Scientist: The target is a YtkA-like domain-containing protein from a Gemmatimonadales bacterium: MASFTRRRLLACGLLLLLPALSIPGCRGEAPSDDLPVRVAVSVAPTPPIVGPNRLVLDITDDQGAELEAAAVRIEGTMTHAGMVPVFDTATHQGGGRWVVPEFDFTMGGEWILIIQVELPDGREATRRHELNVVGRGAAGGAGGAR
The starting antibody Fv, numbered sequentially along each chain, is: VH: EVQLVESGGGLVQPGKSLKLSCEASGFSISTSQLHWVRQAPGRGLESVAYIYDILDEIKYADAVKGRFTVSRDNAKNLLFLQMNILKSEDTAMYYCARLNWDRAYWGQGTMVTVSS VL: DIQMTQSPSSLPASLGDRVTINCQASQDIYKVLNWYQQKPGKAPKLLIYYTDKLEDGVPSRFSGSGSGRDSSFTISSLESEDIGSYYCQQFGYNPATFGPGTKLEIK

The predicted pose of the binder on its target:
Amino acid sequence: MASFTRRRLLACGLLLLLPALSIPGCRGEAPSDDLPVRVAVSVAPTPPIVGPNRLVLDITDDQGAELEAAAVRIEGTMTHAGMVPVFDTATHQGGGRWVVPEFDFTMGGEWILIIQVELPDGREATRRHELNVVGRGAAGGAGGAR
Amino acid sequence: EVQLVESGGGLVQPGKSLKLSCEASGFSISTSQLHWVRQAPGRGLESVAYIYDILDEIKYADAVKGRFTVSRDNAKNLLFLQMNILKSEDTAMYYCARLNWDRAYWGQGTMVTVSS
Amino acid sequence: DIQMTQSPSSLPASLGDRVTINCQASQDIYKVLNWYQQKPGKAPKLLIYYTDKLEDGVPSRFSGSGSGRDSSFTISSLESEDIGSYYCQQFGYNPATFGPGTKLEIK
């Protein structure tokens, strides 16, 4: 007398492991890209002044190793509306170092440099750098302008 | 390789809405200056709107301000143009473009016809 | 928005001619001005940027000049493949704005 009683074992299969998919969203800006590109910006003179300044851009990967780009482009604009941006391209100095010899800060105040780094494979990383540019001449005086 | 592909154009009645899409490849829309540019049949090029996320800027041409809205989905690399309260003068080929001071990349365009 | 004008609107020319197209902005655009060529049914193609810089692969017979509000575009010796429409475009102020175009035709 072989009575094989099989109960429905999967009736408990309604125990879904999927919680509600409603996740509190991240409200911040999405990352612009995830490329392993870092840009260090140096400006001479220090502090930067109205007129031509030397920009030095040192480009590294996320491990700090030099990263040789194919091109480096700069857009400079101010945090206030109504200014035409200053556009330029940097000159490769070797390894990860690029220079704009005479980047023209056209007025004093808070500037944003938008730095576009084109990699040899054509991908492009974009990095934002903020700095304050000091006026010169009658309003600014040498090295101490407000 | 940089590519831009527009879609969503068509025939629509005045006062109605239409949403255009632009799929970008070869670059990230989140770090690029992107533009919608239109061209009425037999006419010149007219800027419609731009979005430049790194500066938190979105701007519209006077002719479309208040009626059109640009938006994006950065994860899918999509740019959108929501066109509301369409008028016959909005009839045009609509281009998605990546425009810079020294470079320009254009899609093939998508045609929008606003007609009763 | 920055208003752009462009002259002439139509330009019949013969092969080998020097061709000049003029463009004016409603205010100073600080040389941030580009020139595009458009063939029928095609998207515009960038030829010249920042007033006078040639895009890669553009023949040297094309040139640009200008300052302030005024810019010009020149083809030193017209070739048959140069037929099409030409647009200036300012990129100094957003939204970017275009001139009304010049249709270049064989006479």

Colleague: Every structure and binding outcome here is a computed prediction, with no measured affinity behind it.

Scientist: What happens with light-chain Tyr93 to His? The tyrosine, in CDR-L3, rests against the target's Val84.

Colleague: That design scores below the start. Histidine only grazes Val84, and heavy-chain Ile54 loses touch with the target's Thr126. The smaller, more polar ring probably covers the valine less well.

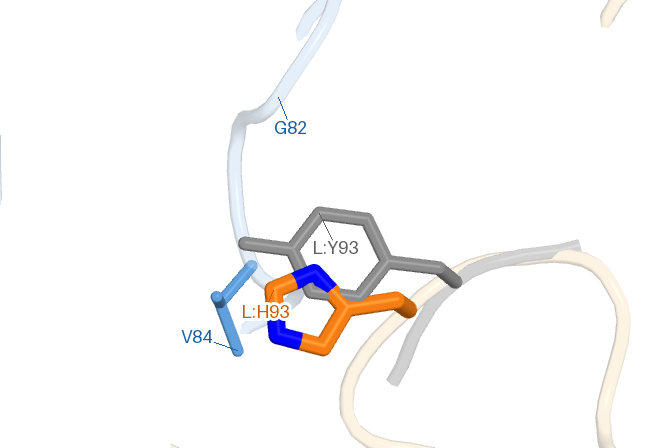
Light-chain Tyr93 to His near the target's Gly82 and Val84, with the old side chain gray, the new one orange and target residues blue. The close-ups each come from a single predicted structure, whose polar contacts are dashed; some don't hold up in repeat predictions, and the text doesn't count them.

Scientist: Heavy-chain Asp102, in CDR-H3, forms a salt bridge with the target's Arg73. How does Asp102 to Glu fare?

Colleague: It is a much poorer predicted binder, and the complex cannot be placed reliably. The charge is unchanged, so the extra methylene may be more than this site accommodates.

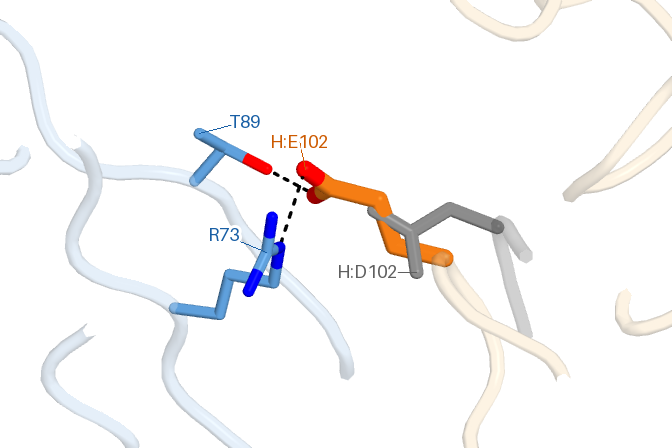
Heavy-chain Asp102 to Glu, with the target's Arg73 and Thr89.

Scientist: And heavy-chain Asp102 to Asn, at that same salt bridge?

Colleague: This also scores far below the start, with no dependable binding geometry. Asparagine has aspartate's size without its charge, which suggests that length and charge both matter opposite Arg73.

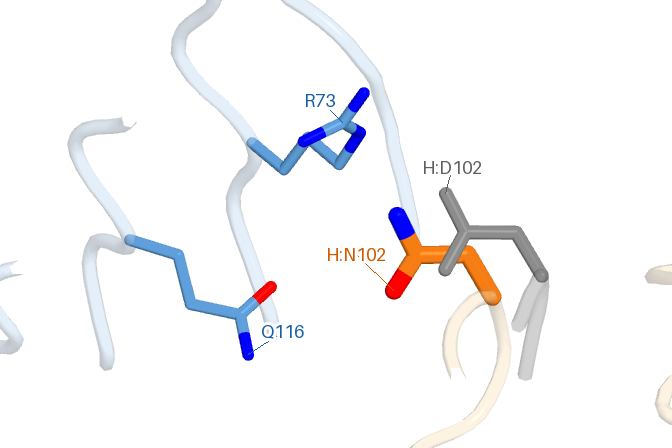
Heavy-chain Asp102 to Asn, with the target's Arg73 and Gln116.

Scientist: Light-chain Gly92, in CDR-L3, just brushes the target's Val84 and Pro85. What about Gly92 to Asp?

Colleague: Predicted binding falls sharply, and the arrangement of the complex is uncertain. There may be little room for a side chain, and those nonpolar neighbors offer a carboxylate no partner.

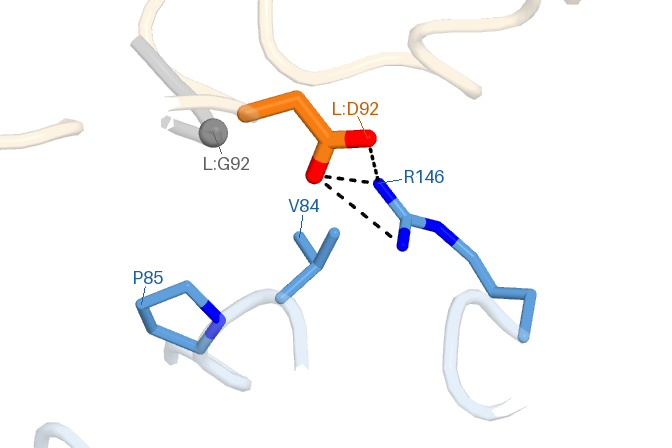
Light-chain Gly92 to Asp, with the target's Val84, Pro85 and Arg146.

Scientist: In CDR-H2, heavy-chain Leu55 lies against the target's Thr77, Ile112 and Ile114. What does Leu55 to Asp do?

Colleague: It makes a far poorer predicted binder, without a trustworthy pose. Putting a charge on a largely hydrophobic patch is probably costly, and the target's nearby Glu75 could repel it.

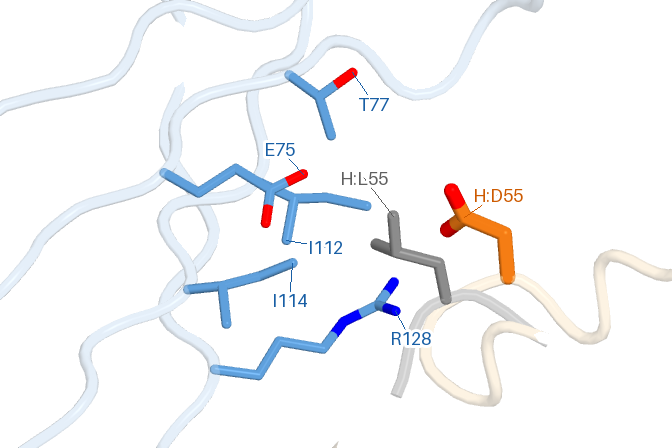
Heavy-chain Leu55 to Asp, overlaid on the earlier pose, with the target's Glu75, Thr77, Ile112, Ile114 and Arg128.

Scientist: How about heavy-chain Leu55 to Thr, on the same patch?

Colleague: The design lands well below the start, again with no clear placement. Threonine is neutral, so charge cannot be the whole story. It likely lacks leucine's hydrophobic reach.

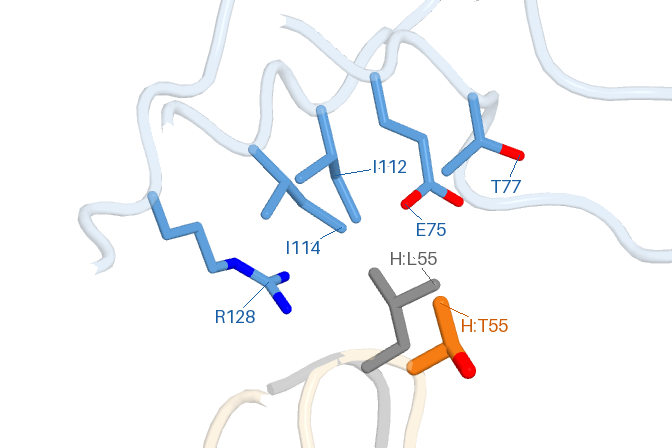
Heavy-chain Leu55 to Thr, overlaid on the earlier pose, with the target's Glu75, Thr77, Ile112, Ile114 and Arg128.

Scientist: Then heavy-chain Leu55 to Pro, facing those isoleucines?

Colleague: It too scores far below the start, and its pose is unresolved. Proline is nonpolar, but its ring folds back onto the backbone, so it may both fall short of the patch and distort the loop.

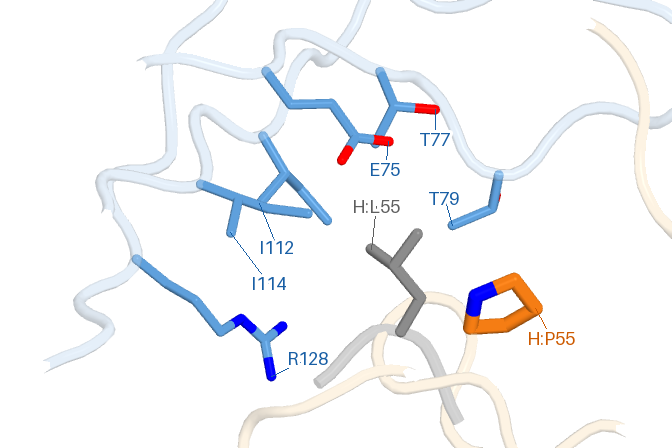
Heavy-chain Leu55 to Pro, with the target's Glu75, Thr77, Thr79, Ile112, Ile114 and Arg128.

Scientist: Light-chain Phe91, in CDR-L3, sits against the target's Phe87. What comes of Phe91 to Ile?

Colleague: It scores about level with the start, which remains the current lead. Isoleucine makes no consistent target contact, so this aromatic pairing seems dispensable, perhaps because heavy-chain Trp101 also covers Phe87.

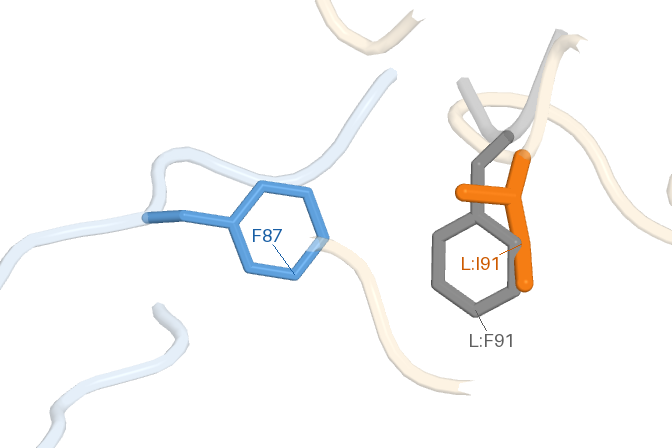
Light-chain Phe91 to Ile, with the target's Phe87.

Scientist: Back at the salt bridge with the target's Arg73, what about heavy-chain Asp102 to Ala?

Colleague: It is a poorer predicted binder, though the drop is smaller than with glutamate or asparagine. Alanine scarcely reaches Arg73, and the surrounding contacts rearrange. Heavy-chain Arg103 trades the target's Gln116 and Glu124 for Glu118, while heavy-chain Asn100 and Tyr105 hydrogen-bond to Gln116 and Glu124, respectively. Heavy-chain Ile54 also leaves the target's Thr126. A small side chain may allow the loop to compensate in part.

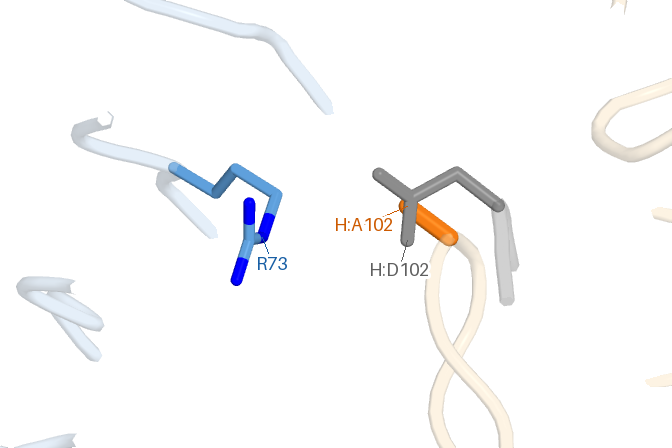
Heavy-chain Asp102 to Ala, with the target's Arg73.

Scientist: Heavy-chain Tyr52, in CDR-H2, hydrogen-bonds to the target's Glu75 and presses against it and Ile114. How does Tyr52 to Met do?

Colleague: Far below the start, with no reliable model of the interface. Methionine cannot donate a side-chain hydrogen bond, so it plausibly leaves Glu75 without a partner.

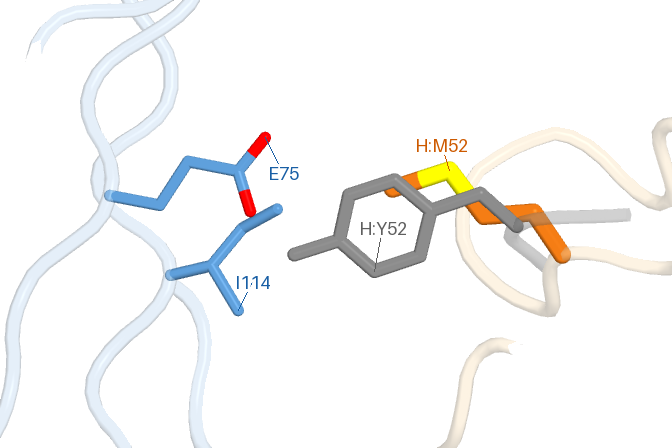
Heavy-chain Tyr52 to Met, with the target's Glu75 and Ile114.

Scientist: Light-chain Val32, in CDR-L1, touches the target's Phe87. What about Val32 to Asn?

Colleague: That scores above the start and becomes the current lead. Asparagine hydrogen-bonds to the backbone of the target's Pro85. Light-chain Tyr30 gains contact with the target's Val86 and Thr106, plus a hydrogen bond to Asp104. Meanwhile, heavy-chain Ile54 and Leu55 lose their packing with the target's Arg128 and Ile112, respectively. The amide probably anchors the loop to an exposed carbonyl, which valine's side chain cannot do.

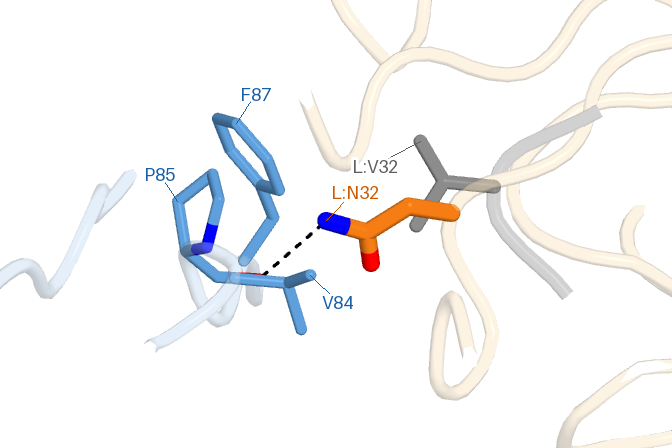
Light-chain Val32 to Asn, with the target's Val84, Pro85 and Phe87.

Scientist: With Asn32 carried forward, consider heavy-chain Arg103 to Tyr in CDR-H3. The arginine lies against the target's Arg73 despite their like charges, hydrogen-bonds to Gln116 and forms a salt bridge with Glu124.

Colleague: The design is a poorer predicted binder than the current lead. Tyrosine keeps only the packing with Arg73, and heavy-chain Tyr52 loses its hold on the target's Glu75 and Ile114. Arginine's polar bonds appear to outweigh any repulsion.

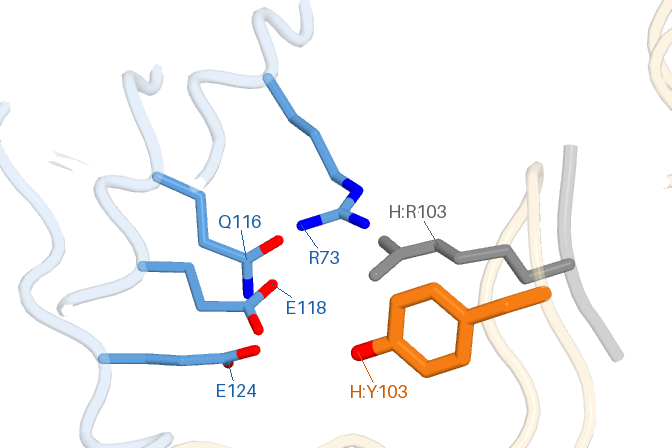
Heavy-chain Arg103 to Tyr, with the target's Arg73, Gln116, Glu118 and Glu124.

Scientist: What about light-chain Gly92 to Ile, where glycine skims the target's Val84 and Pro85?

Colleague: It scores far below the current lead. Isoleucine does pack against Val84, but the binder shifts. Light-chain Tyr30 loses the target's Val86 and Asp104, and heavy-chain Trp101 loses Thr89, while heavy-chain Gly26 gains a backbone hydrogen bond with the target's Glu124. Since both a charged and a hydrophobic replacement fare badly, the position probably needs glycine's small size or backbone flexibility.

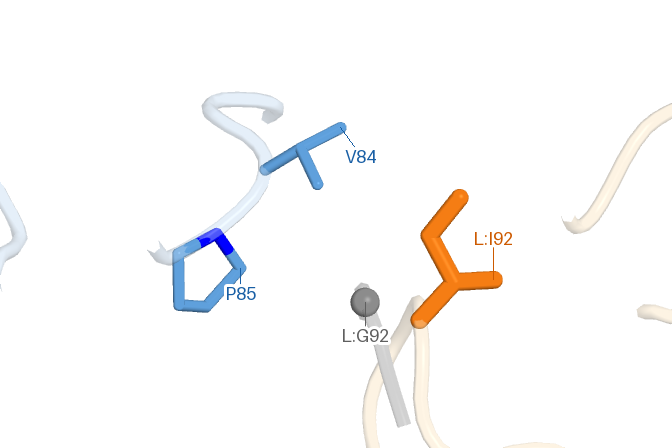
Light-chain Gly92 to Ile, with the target's Val84 and Pro85.

Scientist: Heavy-chain Arg98, at the base of CDR-H3, has a salt bridge to the target's Glu124. What does Arg98 to Leu do?

Colleague: Predicted binding is essentially unchanged, and the current lead keeps its arginine. Leucine has no lasting target contact, and heavy-chain Arg103 loses its hydrogen bond to the target's Gln116. Arg103 still pairs with Glu124, which may make Arg98 redundant.

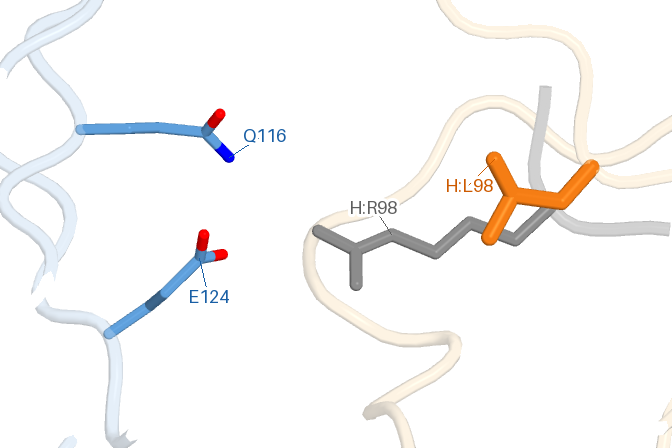
Heavy-chain Arg98 to Leu, with the target's Gln116 and Glu124.

Scientist: In the current lead, heavy-chain Tyr52 hydrogen-bonds to the target's Glu75 and touches Ile114. How does Tyr52 to Arg compare?

Colleague: It is a better predicted binder, so it becomes the current lead, with Asn32 retained. Arginine gives up Ile114 but forms a salt bridge with Glu75. Together with the methionine result, this suggests that partnering the carboxylate matters more here than hydrophobic packing.

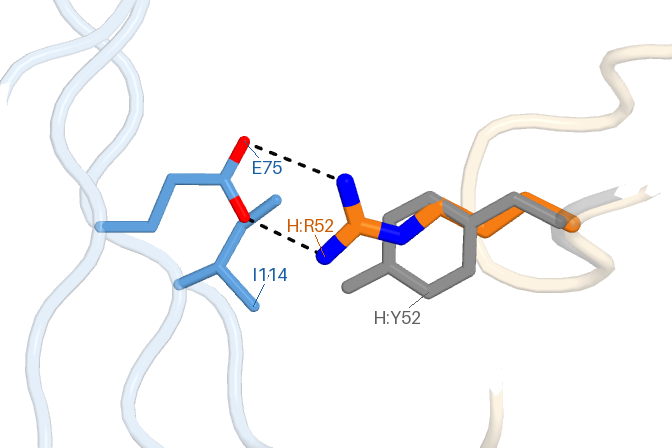
Heavy-chain Tyr52 to Arg, with the old binder overlaid on the new pose beside the target's Glu75 and Ile114.

Scientist: Heavy-chain Leu55 now rests on the target's Ile114. What happens with Leu55 to Gly?

Colleague: That mutation scores far below the current lead. Glycine holds no stable contact, and the binder moves. Heavy-chain Arg52 loses the target's Glu75, heavy-chain Ile54 loses Thr126, and heavy-chain Arg103 comes off Arg73. Light-chain Asn32 picks up the target's Phe87, and light-chain Tyr93 bonds to the backbone of Gly82, apparently without compensating. As with the other replacements, the likely cause is the loss of leucine's hydrophobic anchor.

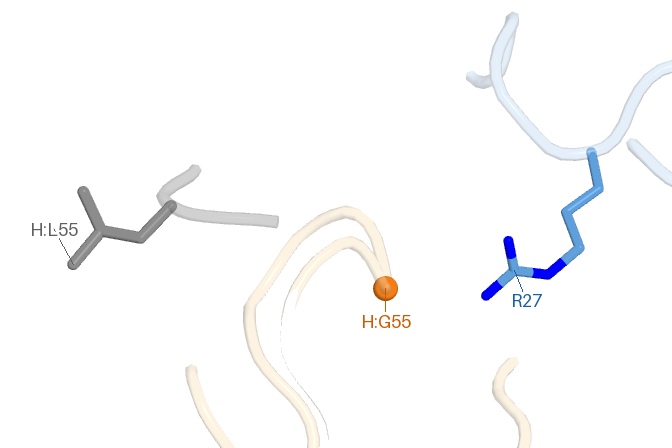
Heavy-chain Leu55 to Gly, with the old binder overlaid on the new pose and the target's Arg27 drawn.

Scientist: Which design comes out best overall?

Colleague: The one combining light-chain Val32 to Asn with heavy-chain Tyr52 to Arg. It scores far above the start and has a confidently predicted interface: VH: EVQLVESGGGLVQPGKSLKLSCEASGFSISTSQLHWVRQAPGRGLESVAYIRDILDEIKYADAVKGRFTVSRDNAKNLLFLQMNILKSEDTAMYYCARLNWDRAYWGQGTMVTVSS VL: DIQMTQSPSSLPASLGDRVTINCQASQDIYKNLNWYQQKPGKAPKLLIYYTDKLEDGVPSRFSGSGSGRDSSFTISSLESEDIGSYYCQQFGYNPATFGPGTKLEIK

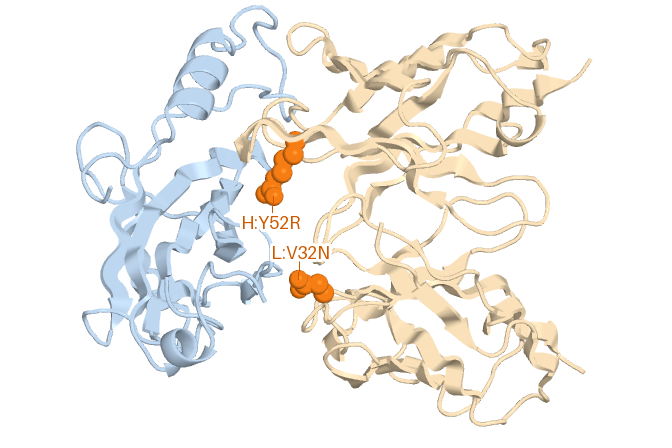
The whole final complex, with the target pale blue, the binder pale orange and the side chains that differ from the start as orange spheres.

Scientist: So what does this target want from a binder?

Colleague: The predictions favor matched charges beside a hydrophobic anchor. On the heavy chain, that means Arg52 for the target's Glu75, the short, acidic Asp102 for Arg73, Arg103 for Gln116 and Glu124, and Leu55 on Ile114. Heavy-chain Trp101 covers the target's Phe87, Asp88 and Thr89, though no mutation tests it.

On the light chain, they favor Asn32 as a hydrogen-bond donor to the target's Pro85 backbone, Tyr93 against Val84, and glycine at 92. Light-chain Tyr30, also untested, spans the target's Val84, Val86, Asp104 and Thr106. Light-chain Phe91 and heavy-chain Arg98 each tolerate an aliphatic replacement.

They argue against adding bulk at light-chain 92, shortening heavy-chain Leu55 or making it polar, lengthening or neutralizing heavy-chain Asp102, and leaving the target's Glu75 without a polar partner.